# Side-chain substitutions in a minibinder against an Acinetobacter glyoxalase superfamily enzyme

The target is an Acinetobacter glyoxalase superfamily enzyme, possibly 3-demethylubiquinone-9 3-methyltransferase.

Target sequence: MTHSIYPCLWFEENAQAAFEWYGSIFPHSHMIETNPYAAKASFSGVPFLGMNGGPTFHPNPSISFMVICESQNEIDHLWNRLIEGGSILMELGQYAWSDYYGWLQDQYGFSWQIHPENLSEIFKQNPRAQAAAFKMKKLVIEDLIHA

Starting binder: YMDPKDMTWEEVQKEHEELKAEIYELNKIIDEADDPNSPEIIAVKKTLQKVKKRLVKVLSYLVFQKEKNQ

Here is the predicted structure of the unmutated complex.
């Protein structure tokens, strides 16, 4: 069974600019269509619609996008770009559920949780990698893979 | 309010801009109010909800029916 669900984001007036910005951040991204009322884009293979509806609605952290990354460099790149003009909900770092996780609200008010997936599987199978991760002030994913 | 399908494209576009401006002004009145529970502010909040519903309908028409201006 195939069903598509895709997000529709509310913007005051700048959906096209926002989607151009996201496209400069997320790999494998492209703009699909724009007009004065909406933008459509694909970000890392996921279709998004943005609507220019004025100050009628405002996003909040009760909905967030989960971004799974394969390396610390990818996490750092996305974090540093998405946080531009935004705010931090949970600092990028180690938590009980992930060795390198963060939660931010971007300059448009949309919330992103950024984290690795592969390291969680490695930690479940390698107690020494878990111990090394707890000693680090800031996780370096490549070091953990080689531990 | 008229159904957007019975309006010209230019009329719908104009209403969209007017509704955004109206929502901005209503938000400002509420934000600057000394007493958010006064009868006057309660009435403004009710009007704001009606205008928001209209804006959603108008914007959805523009987004999904956008080909009328050919």
């Amino acid at each position: 069974m195939t069903h598509s669900i895709y997000p529709c984001l509310w913007f005051e007036e700048n959906a096209q600019a926002a989607f151009e910005w996201y496209g400069s951040i997320f790999p494998h991204s492209h703009m699909i269509e724009t007009n004065p009322y909406a933008a459509k884009a694909s970000f890392s293979g996921v279709p998004f619609l943005g609507m220019n509806g004025g100050p009628t609605f405002h996003p909040n952290p009760s909905i967030s996008f989960m971004v799974i990354c394969e390396s610390q460099n990818e996490i750092d790149h996305l974090w540093n770009r998405l946080i531009e003009g935004g705010s931090i909900l949970m600092e990028l770092g180690q938590y009980a559920w992930s060795d390198y996780y963060g939660w931010l609200q971007d300059q448009y008010g949309f919330s992103w949780q950024i984290h690795p997936e592969n390291l969680s599987e490695i930690f479940k199978q390698n107690p020494r990698a878990q111990a090394a991760a707890f000693k680090m002030k800031k996780l370096v994913i490549e070091d953990l893979i080689h531990a | 309010y008229m159904d957007p399908k019975d309006m010209t494209w230019e009329e719908v576009q104009k209403e969209h801009e007017e509704l955004k401006a109206e929502i901005y002004e209503l938000n400002k009145i509420i934000d600057e109010a000394d007493d958010p529970n006064s009868p006057e502010i309660i009435a403004v909040k009710k009007t704001l909800q009606k205008v928001k519903k209209r804006l959603v309908k108008v914007l959805s028409y523009l987004v999904f029916q956008k080909e009328k201006n050919q």

All structures and binding changes described here are computed predictions, not measurements.

## Y24→R

Y24→R is expected to improve binding over the starting binder. In the binder's first helix, tyrosine only grazes target P55, whereas arginine packs against it and forms a salt bridge with target E12. A flexible, polar side chain probably suits this spot better than an aromatic ring. This design becomes the parent sequence, the best so far and the basis for further substitutions.

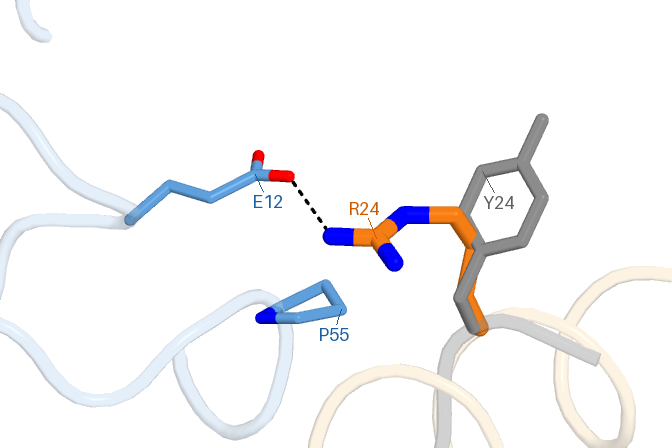
Y24→R beside target E12 and P55, with the old side chain in gray, the new one in orange and target residues in blue. Dashes in these pictures mark polar contacts in a single prediction; a bond that most other predictions lack is treated as absent in the text.

## L59→H

For L59→H, the predicted binding outlook is negative. Leucine, in the second helix, packs against target W10, M51 and N52. Histidine adds target Y37, G53 and a hydrogen bond to the N52 backbone, but loses W10, while binder H16 and N27 lose their hydrogen bonds to the target backbone. A polar ring seems a poor fit for this largely hydrophobic patch, and L59 stays.

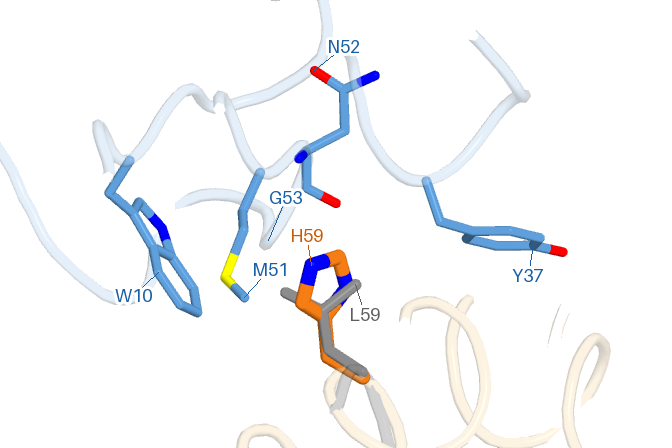
L59→H with target W10, Y37, M51, N52 and G53.

## I23→R and S60→T

If I23→R and S60→T are made, the binder is predicted to bind less well. In the parent sequence, I23 rests on target P55 and T56, and S60 skims target M51. The variant has no reliable modelled pose, so contacts cannot explain the decline. Neither substitution is kept.

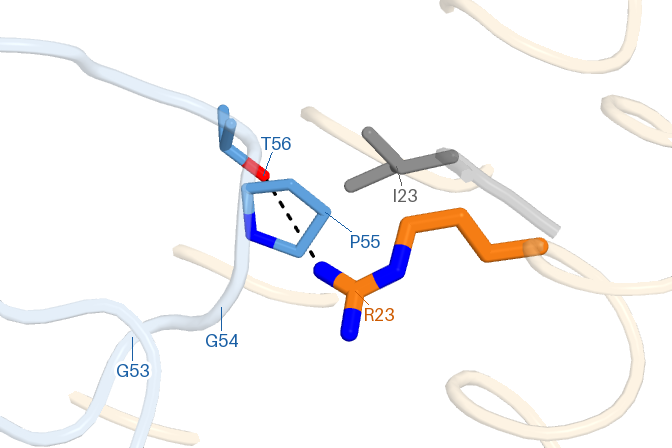
I23→R near target G53, G54, P55 and T56.

## R24→K and L62→R

With R24→K and L62→R, computed binding deteriorates sharply. Lysine preserves the charge near target E12, while arginine replaces a leucine that packs on target Y37. Disturbing that hydrophobic contact could be costly, but the complex is too uncertain to assign a cause. Both are discarded.

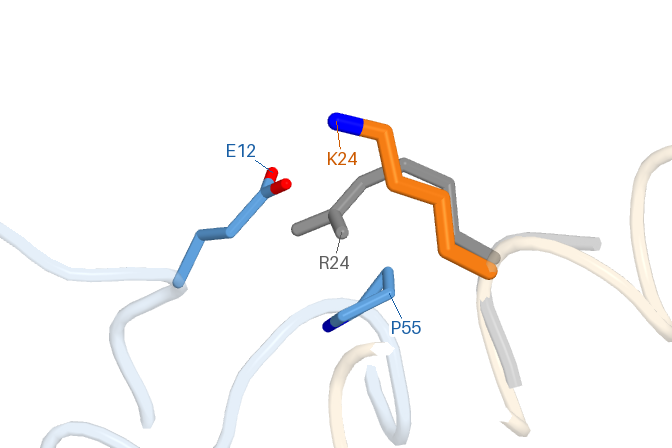
R24→K near target E12 and P55.

## H16→F

H16→F is expected to strengthen binding. Histidine, in the first helix, packs on target Y37 and hydrogen-bonds to the target N52 backbone. Phenylalanine gives up that bond but contacts both Y37 and target G53, and binder L59 now also reaches Y37. Nonpolar packing around the tyrosine appears to outweigh the lost bond. This design becomes the parent sequence.

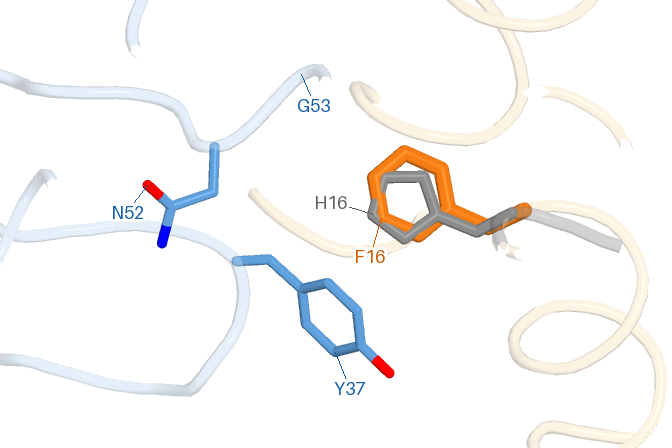
H16→F with target Y37, N52 and G53.

## I23→A and K66→E

The modelled outlook for I23→A with K66→E is weaker binding. Alanine loses the packing on target P55 and hardly reaches T56. Binder position 66 trades a marginal contact with target E33 for packing on N35. The smaller hydrophobic surface at position 23 is a plausible cause, although the effects are not separated. The pair is dropped.

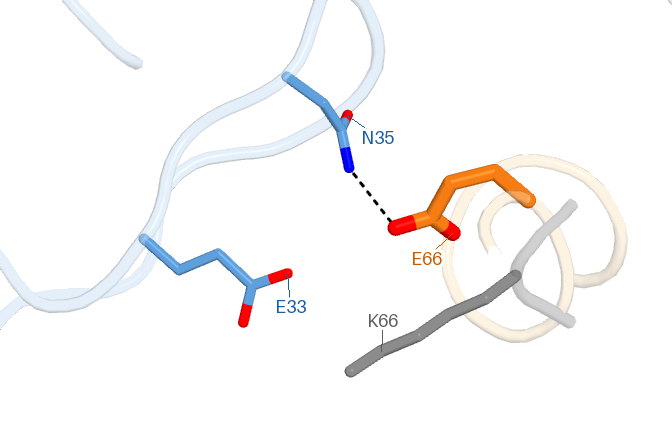
K66→E with target E33 and N35.

## V63→A

If V63→A is made, the binder is predicted to bind about equally well. Valine packs on target Y37, A38 and M51. Alanine loses this packing, but its backbone hydrogen-bonds to target N35 and binder F64 picks up M51, which may compensate. The parent sequence retains V63.

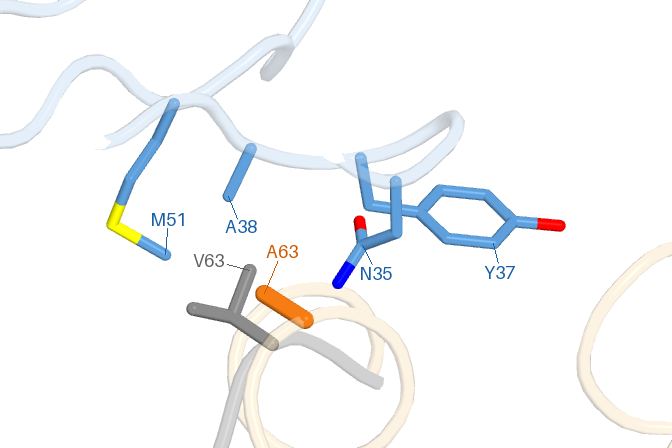
V63→A with target N35, Y37, A38 and M51.

## Q13→E and A43→E

Predicted binding holds steady with Q13→E and A43→E. Glutamate, similar in shape to glutamine, keeps the hydrogen bond from binder position 13 to target Y37 and adds some packing. Position 43 makes no lasting target contact in either form. Neither change is carried forward.

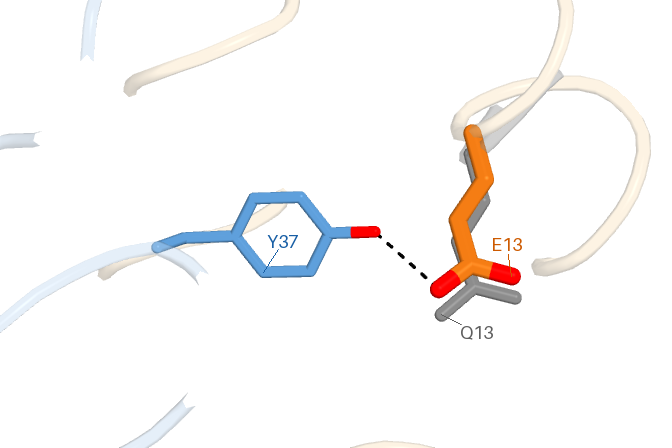
Q13→E beside target Y37.

## E10→K and L55→T

E10→K with L55→T is expected to leave binding essentially as is. Binder position 10 stays clear of the target. Threonine loses leucine's packing on target W10 and T56 and only brushes G53 and T56, while binder L59 gains contact with G53. Position 55 apparently tolerates a smaller residue. The parent sequence is unchanged.

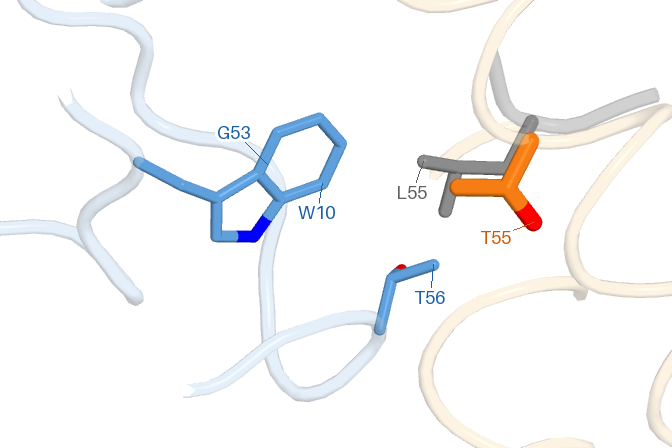
L55→T with target W10, G53 and T56.

## K20→R

K20→R has an unfavorable predicted binding outlook. Lysine lies along target G54 and P55, whereas arginine contacts only G54. Although binder N27 regains its hydrogen bond to the P55 backbone, the broader guanidinium group may fit this loop less closely. K20 stays.

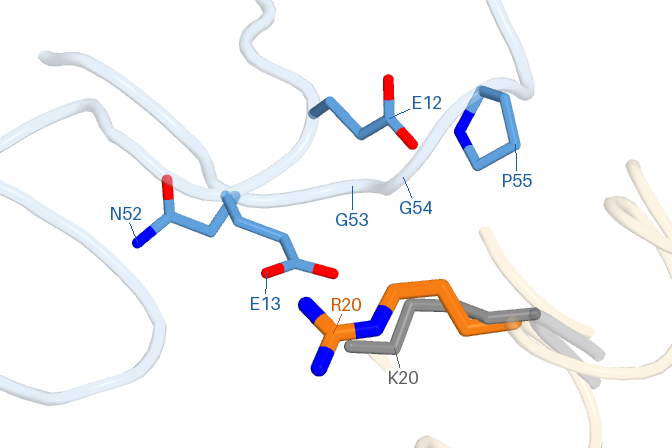
K20→R near target E12, E13 and the N52–P55 stretch.

## F16→D

If F16→D is made, the binder is expected to bind worse. Aspartate scarcely reaches target Y37 and loses G53, and binder L55 leaves target W10. Binder K20 and N27 gain hydrogen bonds to the target backbone, but these apparently cannot replace the aromatic packing. F16 is retained.

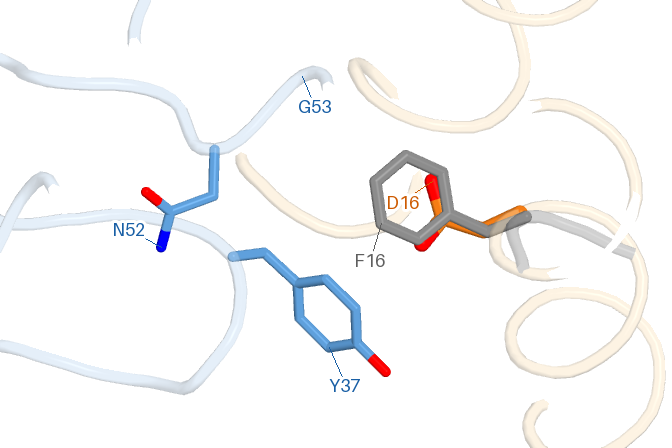
F16→D with target Y37, N52 and G53.

## Q13→L and L59→V

Modelled binding declines with Q13→L and L59→V. Leucine at position 13 packs on target Y37 but cannot hydrogen-bond to it. The shorter valine keeps target W10 and adds G53, yet loses Y37, M51 and N52. Either loss could account for the result, and neither substitution is kept.

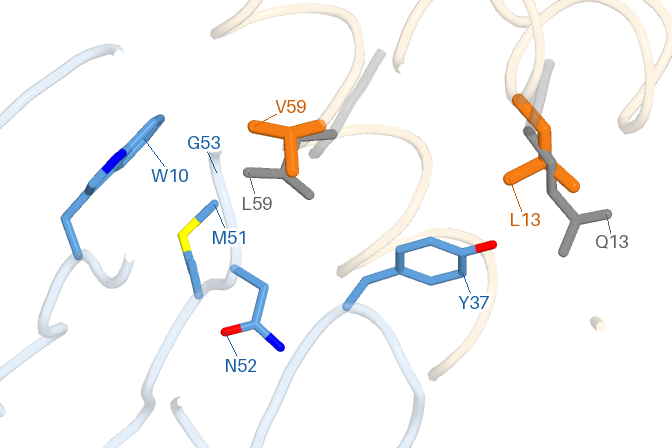
Q13→L and L59→V with target W10, Y37, M51, N52 and G53.

## L62→I

L62→I is expected to make little difference to binding. Both isomers pack on target Y37, suggesting that hydrophobic character matters more here than branching. Elsewhere, binder K20 gains target G53 and L59 loses target N52. The parent sequence keeps L62.

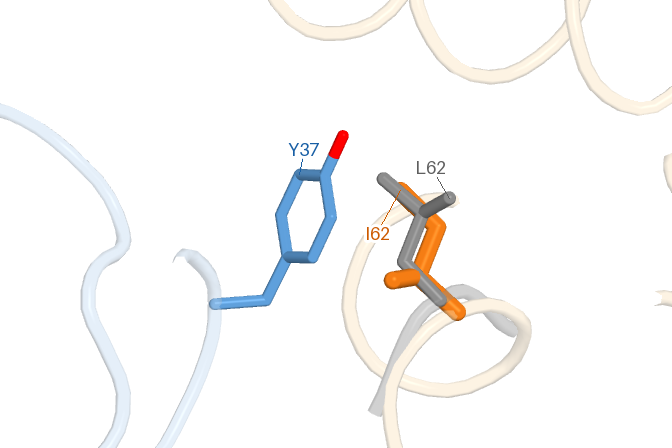
L62→I beside target Y37.

## I23→D and F64→W

For I23→D with F64→W, the computed outlook is strongly negative. Aspartate hydrogen-bonds to target T56 but gives up the packing on P55 and T56, and binder L55 also loses T56. Tryptophan contacts target L49, as phenylalanine does. A charge on the formerly hydrophobic contact is the likelier cause, though it is not tested alone. Both are rejected.

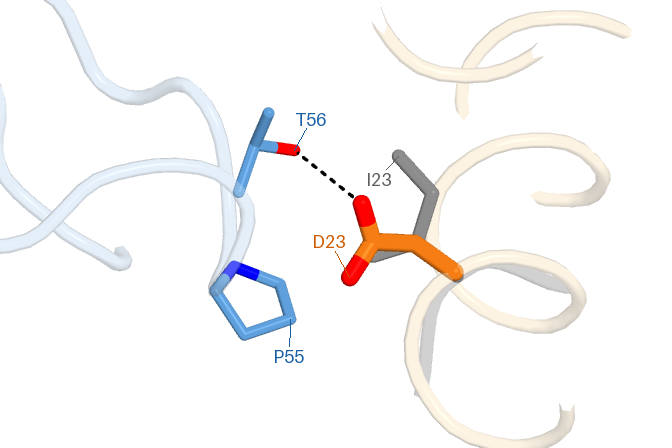
I23→D with target P55 and T56.

## R24→Q

If R24→Q is made, predicted binding is about the same. Glutamine loses the salt bridge to target E12 and has only slight contact with P55, while binder N27 regains its bond to the P55 backbone. The salt bridge thus appears dispensable, and the earlier gain may owe as much to removing tyrosine. R24 stays.

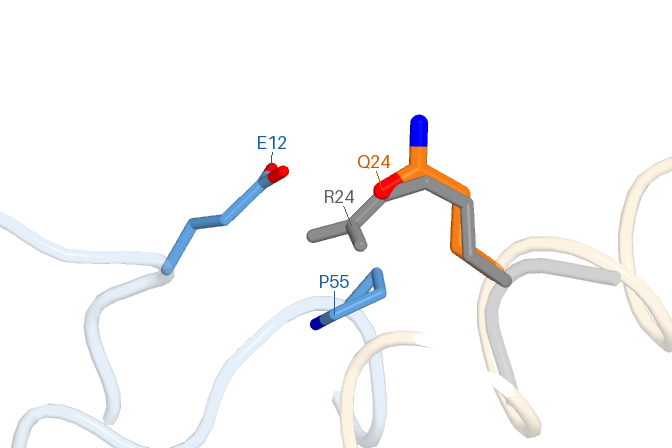
R24→Q with target E12 and P55.

## L55→V and K66→Y

With L55→V and K66→Y, computed binding improves over the parent sequence. Valine preserves the packing on target W10 and T56. Near the end of the second helix, tyrosine replaces a lysine that hardly contacts target E33 and packs along N35, P36 and Y37. The added surface is a plausible source of the gain, but neither substitution is isolated. Both enter the parent sequence.

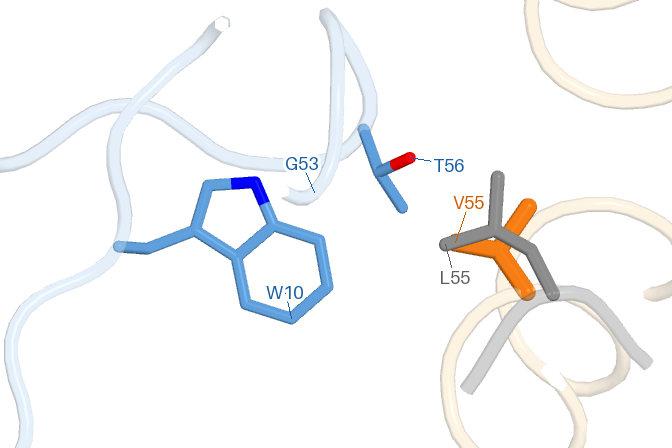
L55→V with target W10, G53 and T56.

## L62→H and F64→I

L62→H with F64→I is expected to weaken binding greatly. Position 62 loses target Y37 and position 64 loses target L49. Binder W9 gains Y37, but Q13 loses its hydrogen bond to that residue and L59 loses target N52 and G53. The polar histidine may unsettle the cluster around Y37, although its effect is not isolated. The pair is discarded.

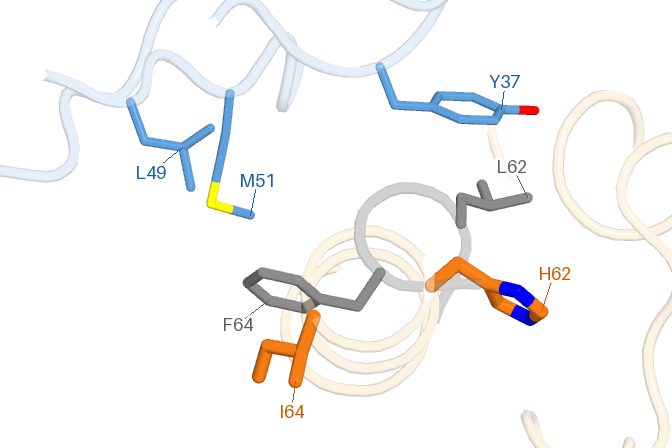
L62→H and F64→I with target Y37, L49 and M51.

## Y1→S and F64→E

The predicted binding outlook for Y1→S with F64→E is positive. Binder position 1 has no persistent target contact before or after, and glutamate gives up the packing on target L49. Binder W9 gains target Y37, while L59 loses G53 and V63 loses M51 on the target. These contacts do not clearly explain the gain. Both substitutions are kept.

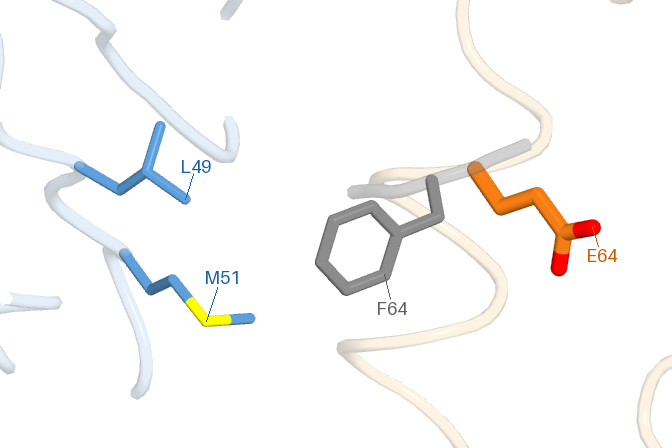
F64→E near target L49 and M51.

## Final design and target preferences

The best design carries Y1→S, H16→F, Y24→R, L55→V, F64→E and K66→Y. Its interface is modelled with confidence, and it is predicted to bind far better than the starting binder.

Final binder: SMDPKDMTWEEVQKEFEELKAEIRELNKIIDEADDPNSPEIIAVKKTLQKVKKRVVKVLSYLVEQYEKNQ

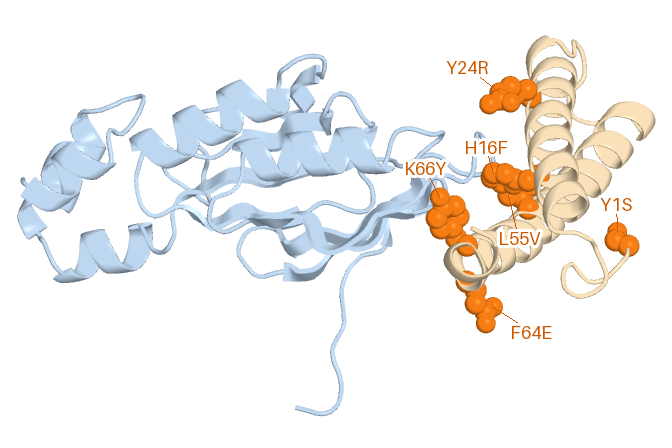
The final complex, with the target in pale blue, the binder in pale orange and side chains that differ from the start as orange spheres.

The predictions favor enclosing target Y37 with binder W9, F16, L59, L62, V63 and Y66, alongside a hydrogen bond from glutamine or glutamate at position 13. Phenylalanine is preferred at 16, leucine at 59, where it also covers target W10, M51 and N52, and leucine or isoleucine at 62. Along target G54–F57, they favor binder K20 and a hydrophobic I23, with K52, V55 and V56 completing the contact. Position 24 accepts arginine or glutamine, positions 55 and 63 tolerate smaller residues, and position 64 need not touch the target.

The predictions disfavor aspartate at 16, arginine at 20 and histidine at 59. On the less certain evidence of paired substitutions, they also argue against shrinking or charging I23 and against polar residues at 62. At positions 16, 23 and 59, designs that trade hydrophobic packing for new hydrogen bonds are predicted to bind less well.